Mutations in a minibinder against a HEPN domain-containing protein from Pseudomonadaceae

Target sequence, possibly one domain of the full protein: MTDIPYQPLFAEPTEDCQREDPFSGPMGFMLGGMFVPTRLELSRQYFDAANLLLDAIKKQRIEDYALTNPALFLFRHALELVLKAILERRPGGAPAGHDLAVLLEHLQGFARDRFNQDVPAWVASRIEEFAAIDPGSTAFRYGKDRYDGKGSKPTSIPEEVYVGLPHLQAVMEELYTALAHAAGRMDNR

Starting binder sequence: MSDIEELRELADELEAGPEDPEEIIRRIREAVERIEEHGSDDEQEEAAFLSSLTAFGVARRLAAQR

Folding the sequences together gives this model.
Amino acid sequence: MTDIPYQPLFAEPTEDCQREDPFSGPMGFMLGGMFVPTRLELSRQYFDAANLLLDAIKKQRIEDYALTNPALFLFRHALELVLKAILERRPGGAPAGHDLAVLLEHLQGFARDRFNQDVPAWVASRIEEFAAIDPGSTAFRYGKDRYDGKGSKPTSIPEEVYVGLPHLQAVMEELYTALAHAAGRMDNR
Amino acid sequence: MSDIEELRELADELEAGPEDPEEIIRRIREAVERIEEHGSDDEQEEAAFLSSLTAFGVARRLAAQR
């Protein structure tokens, strides 16, 4: 067997990678530099990725439970990023934390301070519901907490919740579209 | 009443569950257009925030999918 040269993870594109085909899509992508997305753009990438996963499940290409936690994590992260994209408008910029309930508190403070308005109840309630099933943004990242079968479970594990996929997609699309539209419209002024 | 005051009232009415939400959405859109054309920078920012976070964003989403 001849020695095989080391192949680095990030190599120069080949001829095939530079060909684009409308039916196959791109063969590669650029990272870093001028290709770093804005926070709003990155939130859209996570939102779109979550929808692609749910679409694949709905088309029965994958067993429905195989990708549900990744999809929920991607939705959750899209919400974190889009909330921070709005909150970038504050004098102090976006807050550092990841807790959706805390980010909602910041959004409510922003609306009151800037416009003397409340965040609409339908927005606040949906964010609160998501925050309740993922306190601290860990529920869908690592699976369940440590489980030894002889001790008590951690107190933060939520009870079982039914998740209807068409309904979840619809309510998340409404929520994300409203927040992303706000972030984009405020930015373009 | 000013355009921004009208927008605030329309947003409240929409959240309360009006009999004709499409009419309220149309009036919201028209008020936002006038604010974008004639409003102060602060009014334009408020209009962007308020209209996006009411049912307006939902109505735009549904219309765009058609």
């Amino acid at each position: 067997m001849t020695d095989i040269p080391y192949q680095p993870l990030f190599a120069e594109p080949t001829e095939d990678c530079q060909r684009e085909d409308p039916f196959s899509g791109p063969m590669g992508f650029m990272l870093g530099g001028m290709f770093v997305p804005t926070r709003l753009e990155l939130s859209r990438q996570y939102f779109d990725a979550a929808n692609l996963l749910l679409d694949a499940i709905k088309k029965q290409r994958i067993e429905d439970y195989a990708l549900t936690n990744p999809a929920l994590f991607l939705f959750r992260h899209a919400l974190e990023l889009v909330l921070k994209a709005i909150l970038e408008r504050r004098p102090g910029g976006a807050p550092a934390g990841h807790d959706l309930a805390v980010l909602l508190e910041h959004l409510q403070g922003f609306a009151r301070d800037r416009f003397n308005q409340d965040v609409p109840a339908w927005v606040a309630s949906r964010i609160e519901e998501f925050a309740a099933i993922d306190p601290g943004s860990t529920a869908f990242r690592y699976g369940k907490d440590r489980y030894d079968g002889k001790g008590s479970k951690p107190t933060s594990i939520p009870e079982e919740v039914y998740v209807g996929l068409p309904h979840l997609q619809a309510v998340m699309e409404e929520l994300y579209t409203a927040l992303a539209h706000a972030a984009g419209r405020m930015d373009n002024r | 009443m000013s355009d921004i005051e009208e927008l605030r009232e329309l947003a409240d009415e929409l959240e309360a569950g009006p009999e004709d939400p499409e009419e309220i959405i149309r009036r919201i859109r028209e008020a936002v257009e006038r604010i974008e054309e004639h409003g102060s920078d602060d009014e334009q920012e408020e209009a962007a925030f308020l209209s996006s976070l009411t049912a307006f964003g939902v109505a735009r989403r549904l219309a765009a999918q058609r």

The site on the target is mostly helical. Its nonpolar part includes Phe110, Ala111, Phe115, Trp122, Ala178, Leu179, Ala182, Met186 and the loop residue Pro120, with polar side chains such as Arg114, Glu174, His181, Arg185 and Arg189 alongside.

The 66-residue binder meets this surface mainly through its third helix. Its Phe49 and Leu53 lie against the nonpolar residues, Ser52 hydrogen bonds to target His181, and Glu45 forms a salt bridge with target Arg114. From the second helix, Glu36 pairs with target Arg185.

All structures and outcomes here are computed predictions, with no experimental check. Each mutant is made from and compared with the parent, meaning the best design so far, which at first is the starting binder.

L53G+R61E is predicted to be severely damaging. In the parent, Leu53 rests against target Pro120, Ala178, Leu179 and Ala182, while Arg61, further along the third helix, only grazes target Thr177. The mutant cannot be placed reliably on the target. Glycine removes a nonpolar side chain and tends to loosen a helix, so L53G is the likelier cause, though the pair does not separate the two effects.

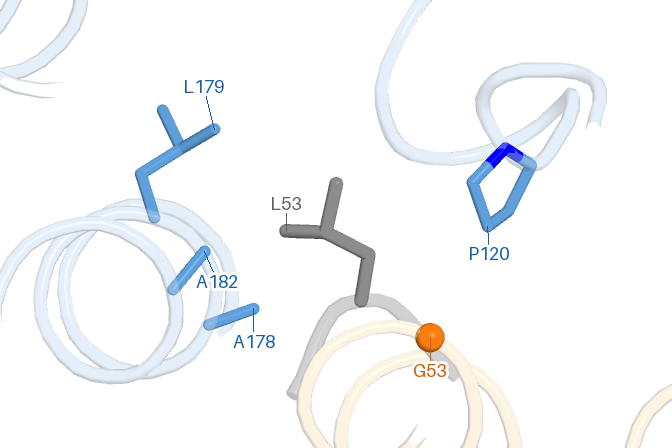
L53G beside target Pro120, Ala178, Leu179 and Ala182, with the old side chain in gray, the new one in orange and target residues in blue. Dashes in these pictures mark polar contacts in a single prediction; only those that persist from model to model count as bonds in the text.

E15V comes out far behind in the prediction. Glu15, on the binder's first helix, makes only slight contact with target Pro120 and Ala121, and the valine version has no dependable bound structure. So light a contact does not explain the loss, although valine's branching next to the backbone may suit the helix poorly.

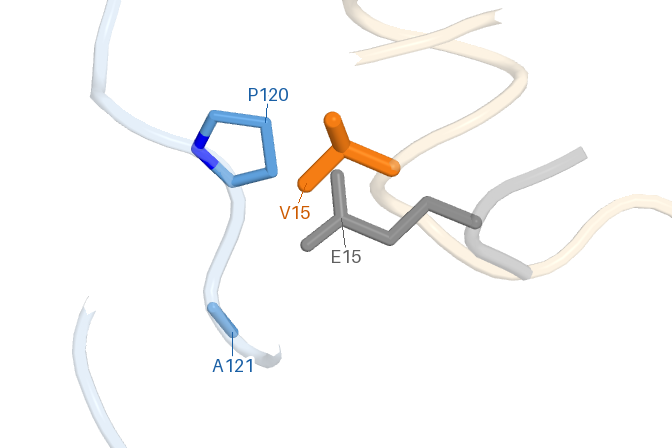
E15V with target Pro120 and Ala121.

With S52Q+F56Q, predicted binding is much weaker. Binder Ser52 fits against target His181 and Ala182, hydrogen bonding to the histidine and to the alanine's backbone, and Phe56 brushes the same histidine. The mutant's position on the target is uncertain. Glutamine may be too long for the space serine occupies, but losing the aromatic ring could also contribute.

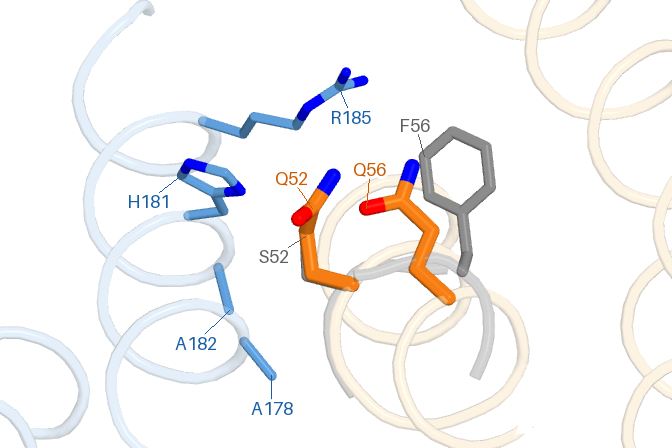
S52Q+F56Q near target Ala178, His181, Ala182 and Arg185.

L53K is expected to hurt badly. No convincing complex remains once lysine replaces the leucine that sits among target Pro120, Ala178, Leu179 and Ala182. These neighbors offer nothing to balance a charge, so the position probably needs nonpolar bulk, which also fits the earlier mutant containing glycine there.

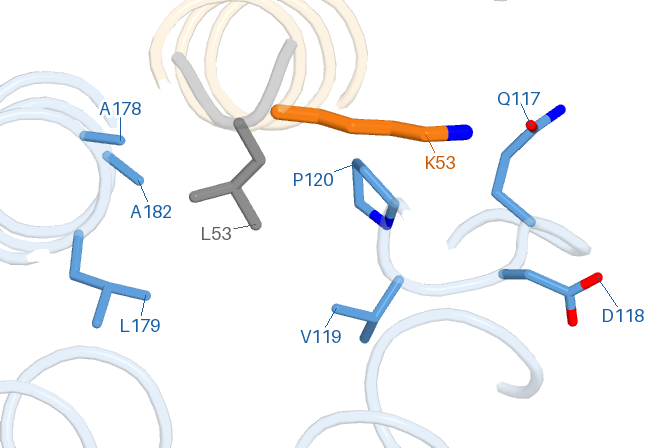
L53K laid onto the parent's pose, with target residues including Pro120, Ala178, Leu179 and Ala182.

D42E+T54I, both in the third helix, falls far behind the parent in the prediction. Binder Asp42 has no consistent partner on the target, and Thr54 only skims target Pro120 and Trp122. The mutant yields no trustworthy complex, and the old contacts do not reveal which mutation is responsible.

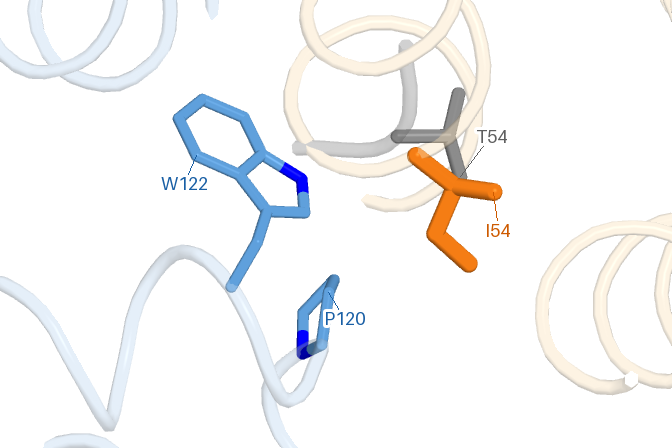
T54I next to target Pro120 and Trp122.

A48E+Q65M is predicted to be damaging. Binder Ala48 lies against target Arg185 and Met186, whereas Gln65, near the chain's end, hardly reaches target Glu173. A glutamate near an arginine looks attractive, but the mutant has no reliable placement to show such a pairing. Crowding at position 48 is plausible, though neither mutation is tested alone.

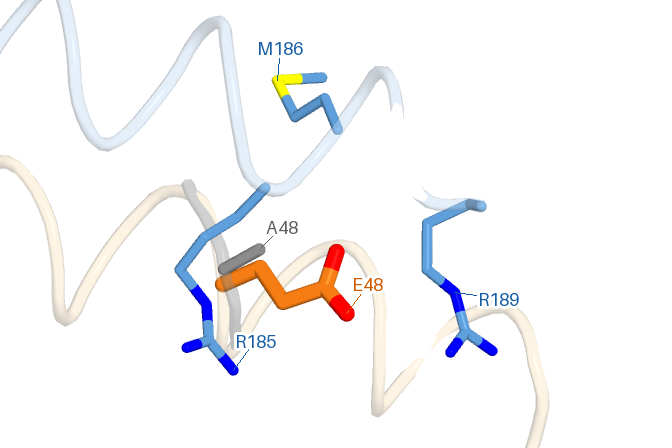
A48E with target Arg185, Met186 and Arg189.

For E46I, predicted binding is weaker. Binder Glu46 leans on target Phe115, and with isoleucine the binding arrangement becomes uncertain. Contact with an aromatic ring does not necessarily call for a hydrophobic residue: glutamate may lay its methylene groups on the ring while its charge suits the nearby target Arg114.

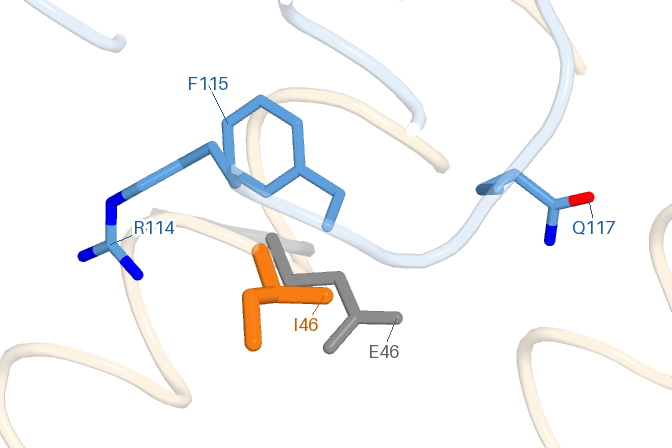
E46I beside target Arg114, Phe115 and Gln117.

S52N is expected to hurt a great deal. Asparagine could in principle replace serine's hydrogen bonds to target His181 and Ala182, yet no well-defined complex results. Since this mutation stands alone, it suggests that polarity is insufficient here and that the side chain must also be small.

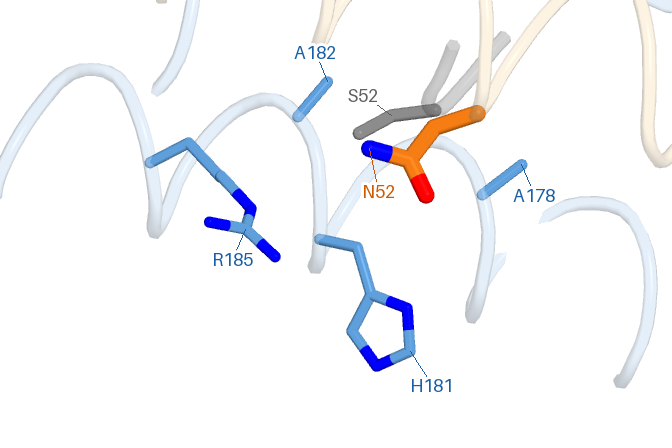
S52N among target Ala178, His181, Ala182 and Arg185.

E15L+A64R comes out far ahead in the prediction and becomes the parent. Leu15 settles against target Pro120, which glutamate only grazed. Arg64 reaches target Ala170 and forms a salt bridge with target Glu174, where alanine had no steady contact. Elsewhere, binder Phe56 gains contact with target Ala178 and Arg60 hydrogen bonds to target Thr177, while Leu53 loses target Ala182. Both mutations make chemical sense, one covering a nonpolar ring and the other meeting an acid, so neither gets sole credit. Leucine also reaches further and suits helices better than valine, which may explain the contrast with E15V.

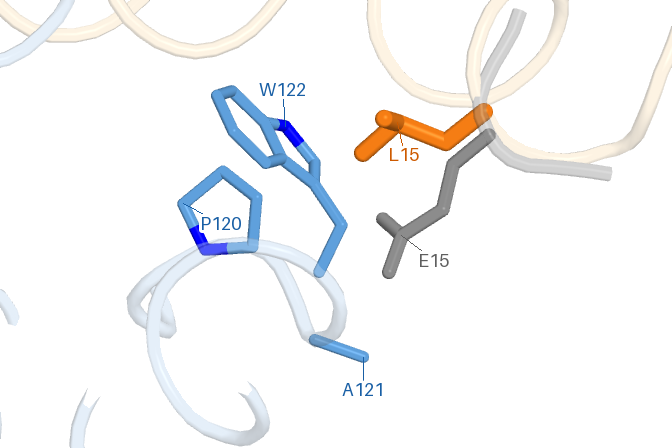
E15L with target Pro120, Ala121 and Trp122.

D41G is predicted to be tolerated, finishing about level with the parent. Asp41, at the start of the binder's third helix, only brushes target Arg189 in this parent, and Gly41 makes a backbone hydrogen bond to it. The aspartate side chain appears dispensable, but the mutation is not carried forward.

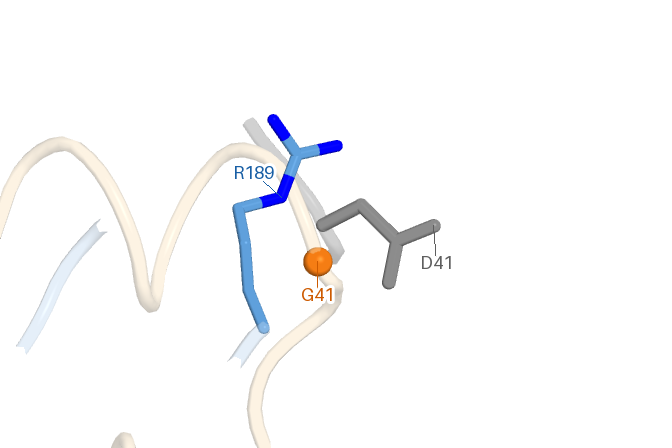
D41G next to target Arg189.

E36W is predicted to be advantageous and is kept in the parent. The binder gives up its salt bridge with target Arg185, and the tryptophan lies against both Arg185 and Arg189. Arginine has a long aliphatic stem and a flat charged group, both of which can sit against an aromatic ring. That broad contact may be worth more than an ion pair competing with water.

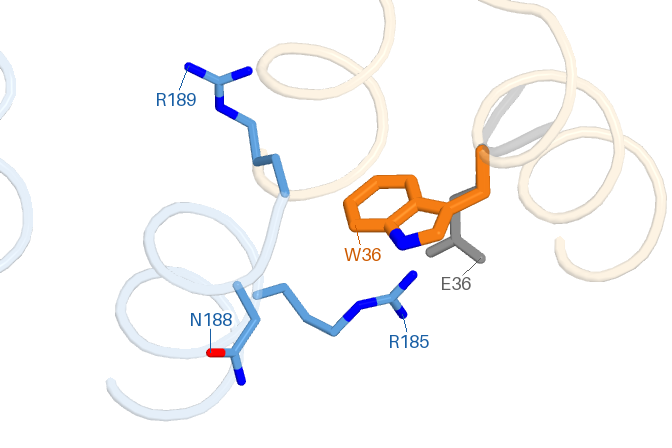
E36W near target Arg185, Asn188 and Arg189.

L50Q+F56V makes predicted binding much weaker. Gln50 hydrogen bonds to target Gln117, which leucine scarcely touched, but Val56 keeps only target His181, where phenylalanine also covered Thr177 and Ala178. Binder Arg61 gains contact with target Trp122, and Arg64 ends up near the like charge of target Arg126. Lost packing and charge repulsion could outweigh the new contacts, though the blame cannot be assigned to one mutation.

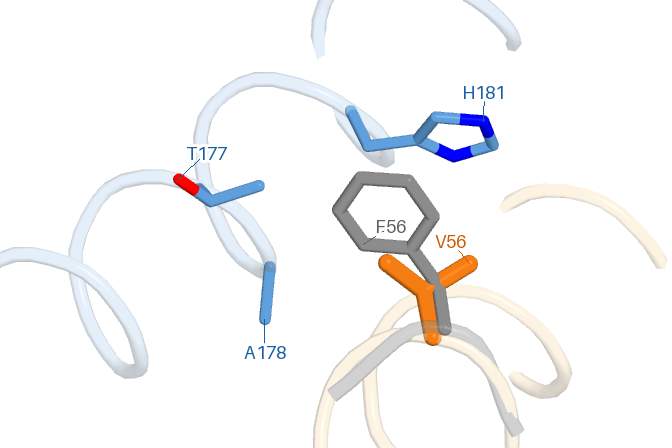
F56V with target Thr177, Ala178 and His181.

F56Y leaves predicted binding essentially unchanged, so the parent keeps phenylalanine. Tyrosine holds on to target Thr177 and His181 but loses the contact with Ala178. Either aromatic ring seems adequate, and the added hydroxyl brings no evident benefit.

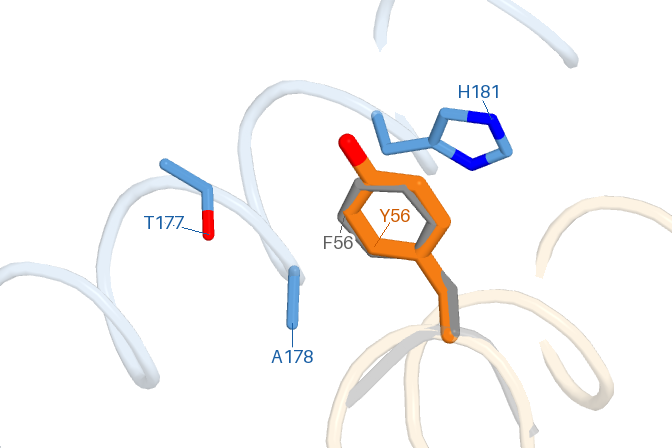
F56Y with target Thr177, Ala178 and His181.

W36Y comes out behind in the prediction. Tyrosine still rests on target Arg185 but lacks tryptophan's contact with Arg189. The larger ring system probably matters because it reaches that second arginine, which the original glutamate does not engage either.

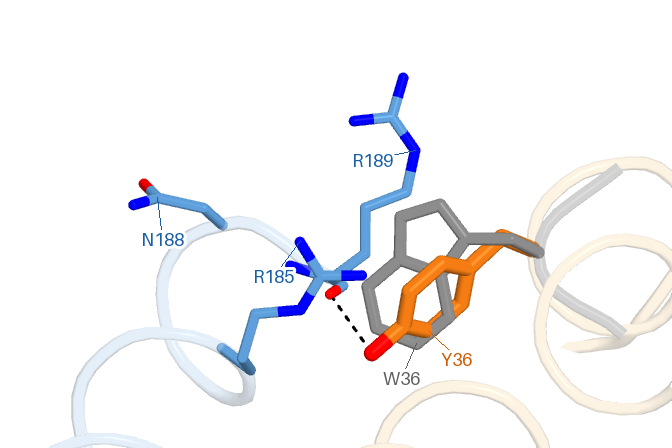
W36Y near target Arg185, Asn188 and Arg189.

G57R is predicted to be highly damaging. Binder Gly57, in the third helix, makes faint contact with target Trp122 and Ala178, and the arginine mutant finds no clear seat on the target. A long, charged side chain is probably too much for this nonpolar gap.

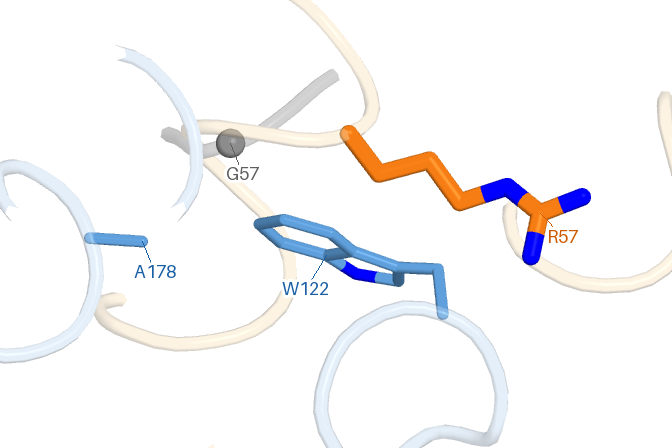
G57R laid onto the parent's pose, beside target Trp122 and Ala178.

S52T is expected to hurt severely. Threonine retains the hydroxyl that serine offers to target His181 and Ala182, but the complex can no longer be modelled with confidence. Even an extra methyl group seems to crowd this spot, in line with the asparagine and glutamine mutants.

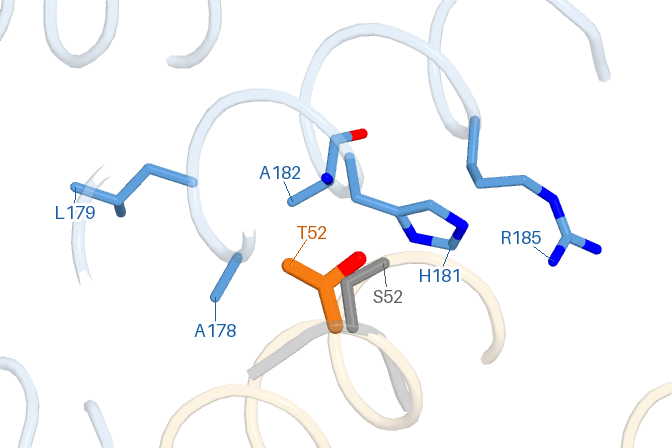
S52T laid onto the parent's pose, among target Ala178, Leu179, His181, Ala182 and Arg185.

With E46K, predicted binding is far weaker. The parent's Glu46 lies against target Phe115, while the lysine version has no dependable placement. Lysine also has methylene groups to offer the ring, so its positive charge near target Arg114 is a reasonable suspect. Together with E46I, this suggests that the acid matters even without a direct salt bridge.

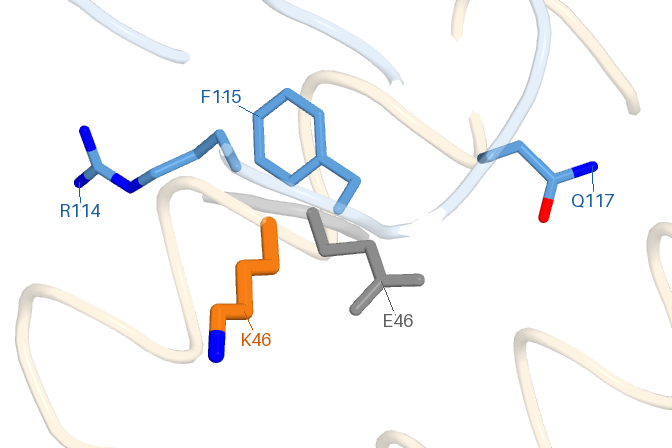
E46K beside target Arg114, Phe115 and Gln117.

G57P is expected to help and is carried forward. Proline fits against target Trp122 and Ala178, which glycine hardly touched. Binder Arg8 gains contact with target Gln117, Leu15 reaches target Trp122, and Arg61 turns its contact with target Glu174 into a salt bridge. In exchange, Ser52 loses its hydrogen bond to the backbone of target Ala182, and Arg64 leaves target Ala170. Proline usually disrupts helices, but here its compact nonpolar ring seems to fill a gap unsuited to arginine, perhaps also adjusting how the helix sits.

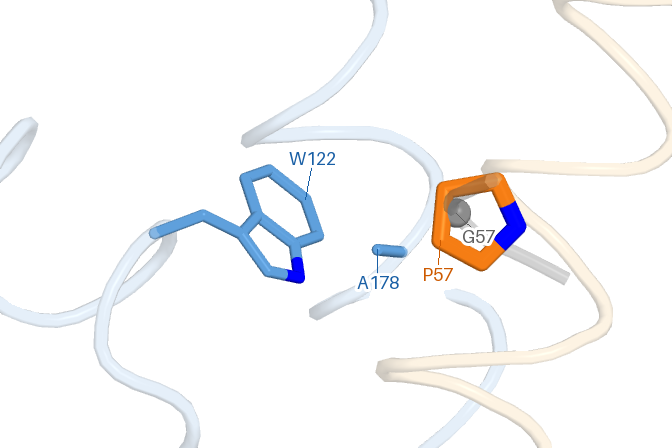
G57P beside target Trp122 and Ala178.

The best design overall is E15L+E36W+G57P+A64R. It comes out far ahead of the starting binder in the prediction, and its interface is modelled with confidence.

Final binder sequence: MSDIEELRELADELLAGPEDPEEIIRRIREAVERIWEHGSDDEQEEAAFLSSLTAFPVARRLARQR

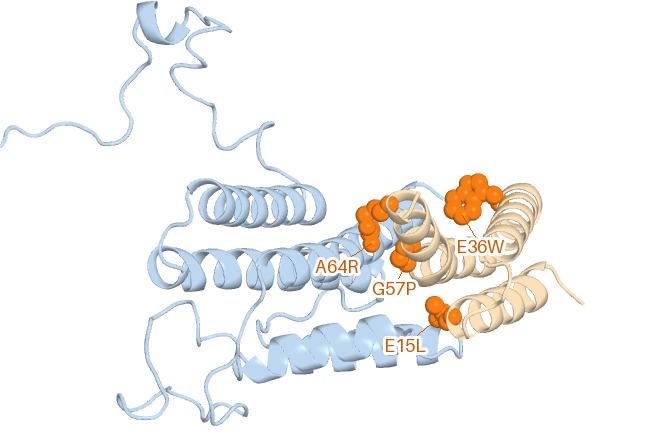
The whole final complex, with the target in pale blue, the binder in pale orange and the side chains that differ from the start as orange spheres.

Against this target, the predictions favor a binder helix with a closely fitting nonpolar center. Leu53 covers target Pro120, Val123, Ala178 and Leu179, and Phe49, which is never varied, covers target Phe110, Ala111, Phe115 and Met186. Around them, the preferred residues are serine at 52 to hydrogen bond with target His181, an aromatic ring at 56, a compact proline at 57 against target Trp122, and probably a small residue at 48. The other helices extend the contact, with tryptophan at 36 against target Arg189 and leucine at 15 against target Pro120 and Trp122.

The favored charges complement the two ends of the site. Binder Glu45 pairs with target Arg89 and Arg114, with Glu46 best left acidic beside it, while binder Arg60, Arg61 and Arg64 meet the target's acidic Glu173 and Glu174. Leu15 and Arg64 are supported only as a pair. The predictions argue against enlarging Ser52, placing a positive charge at 46, 53 or 57, using valine at 15, or replacing Trp36 with tyrosine. Less directly, through double mutants, they also argue against stripping the nonpolar bulk from 53 or 56.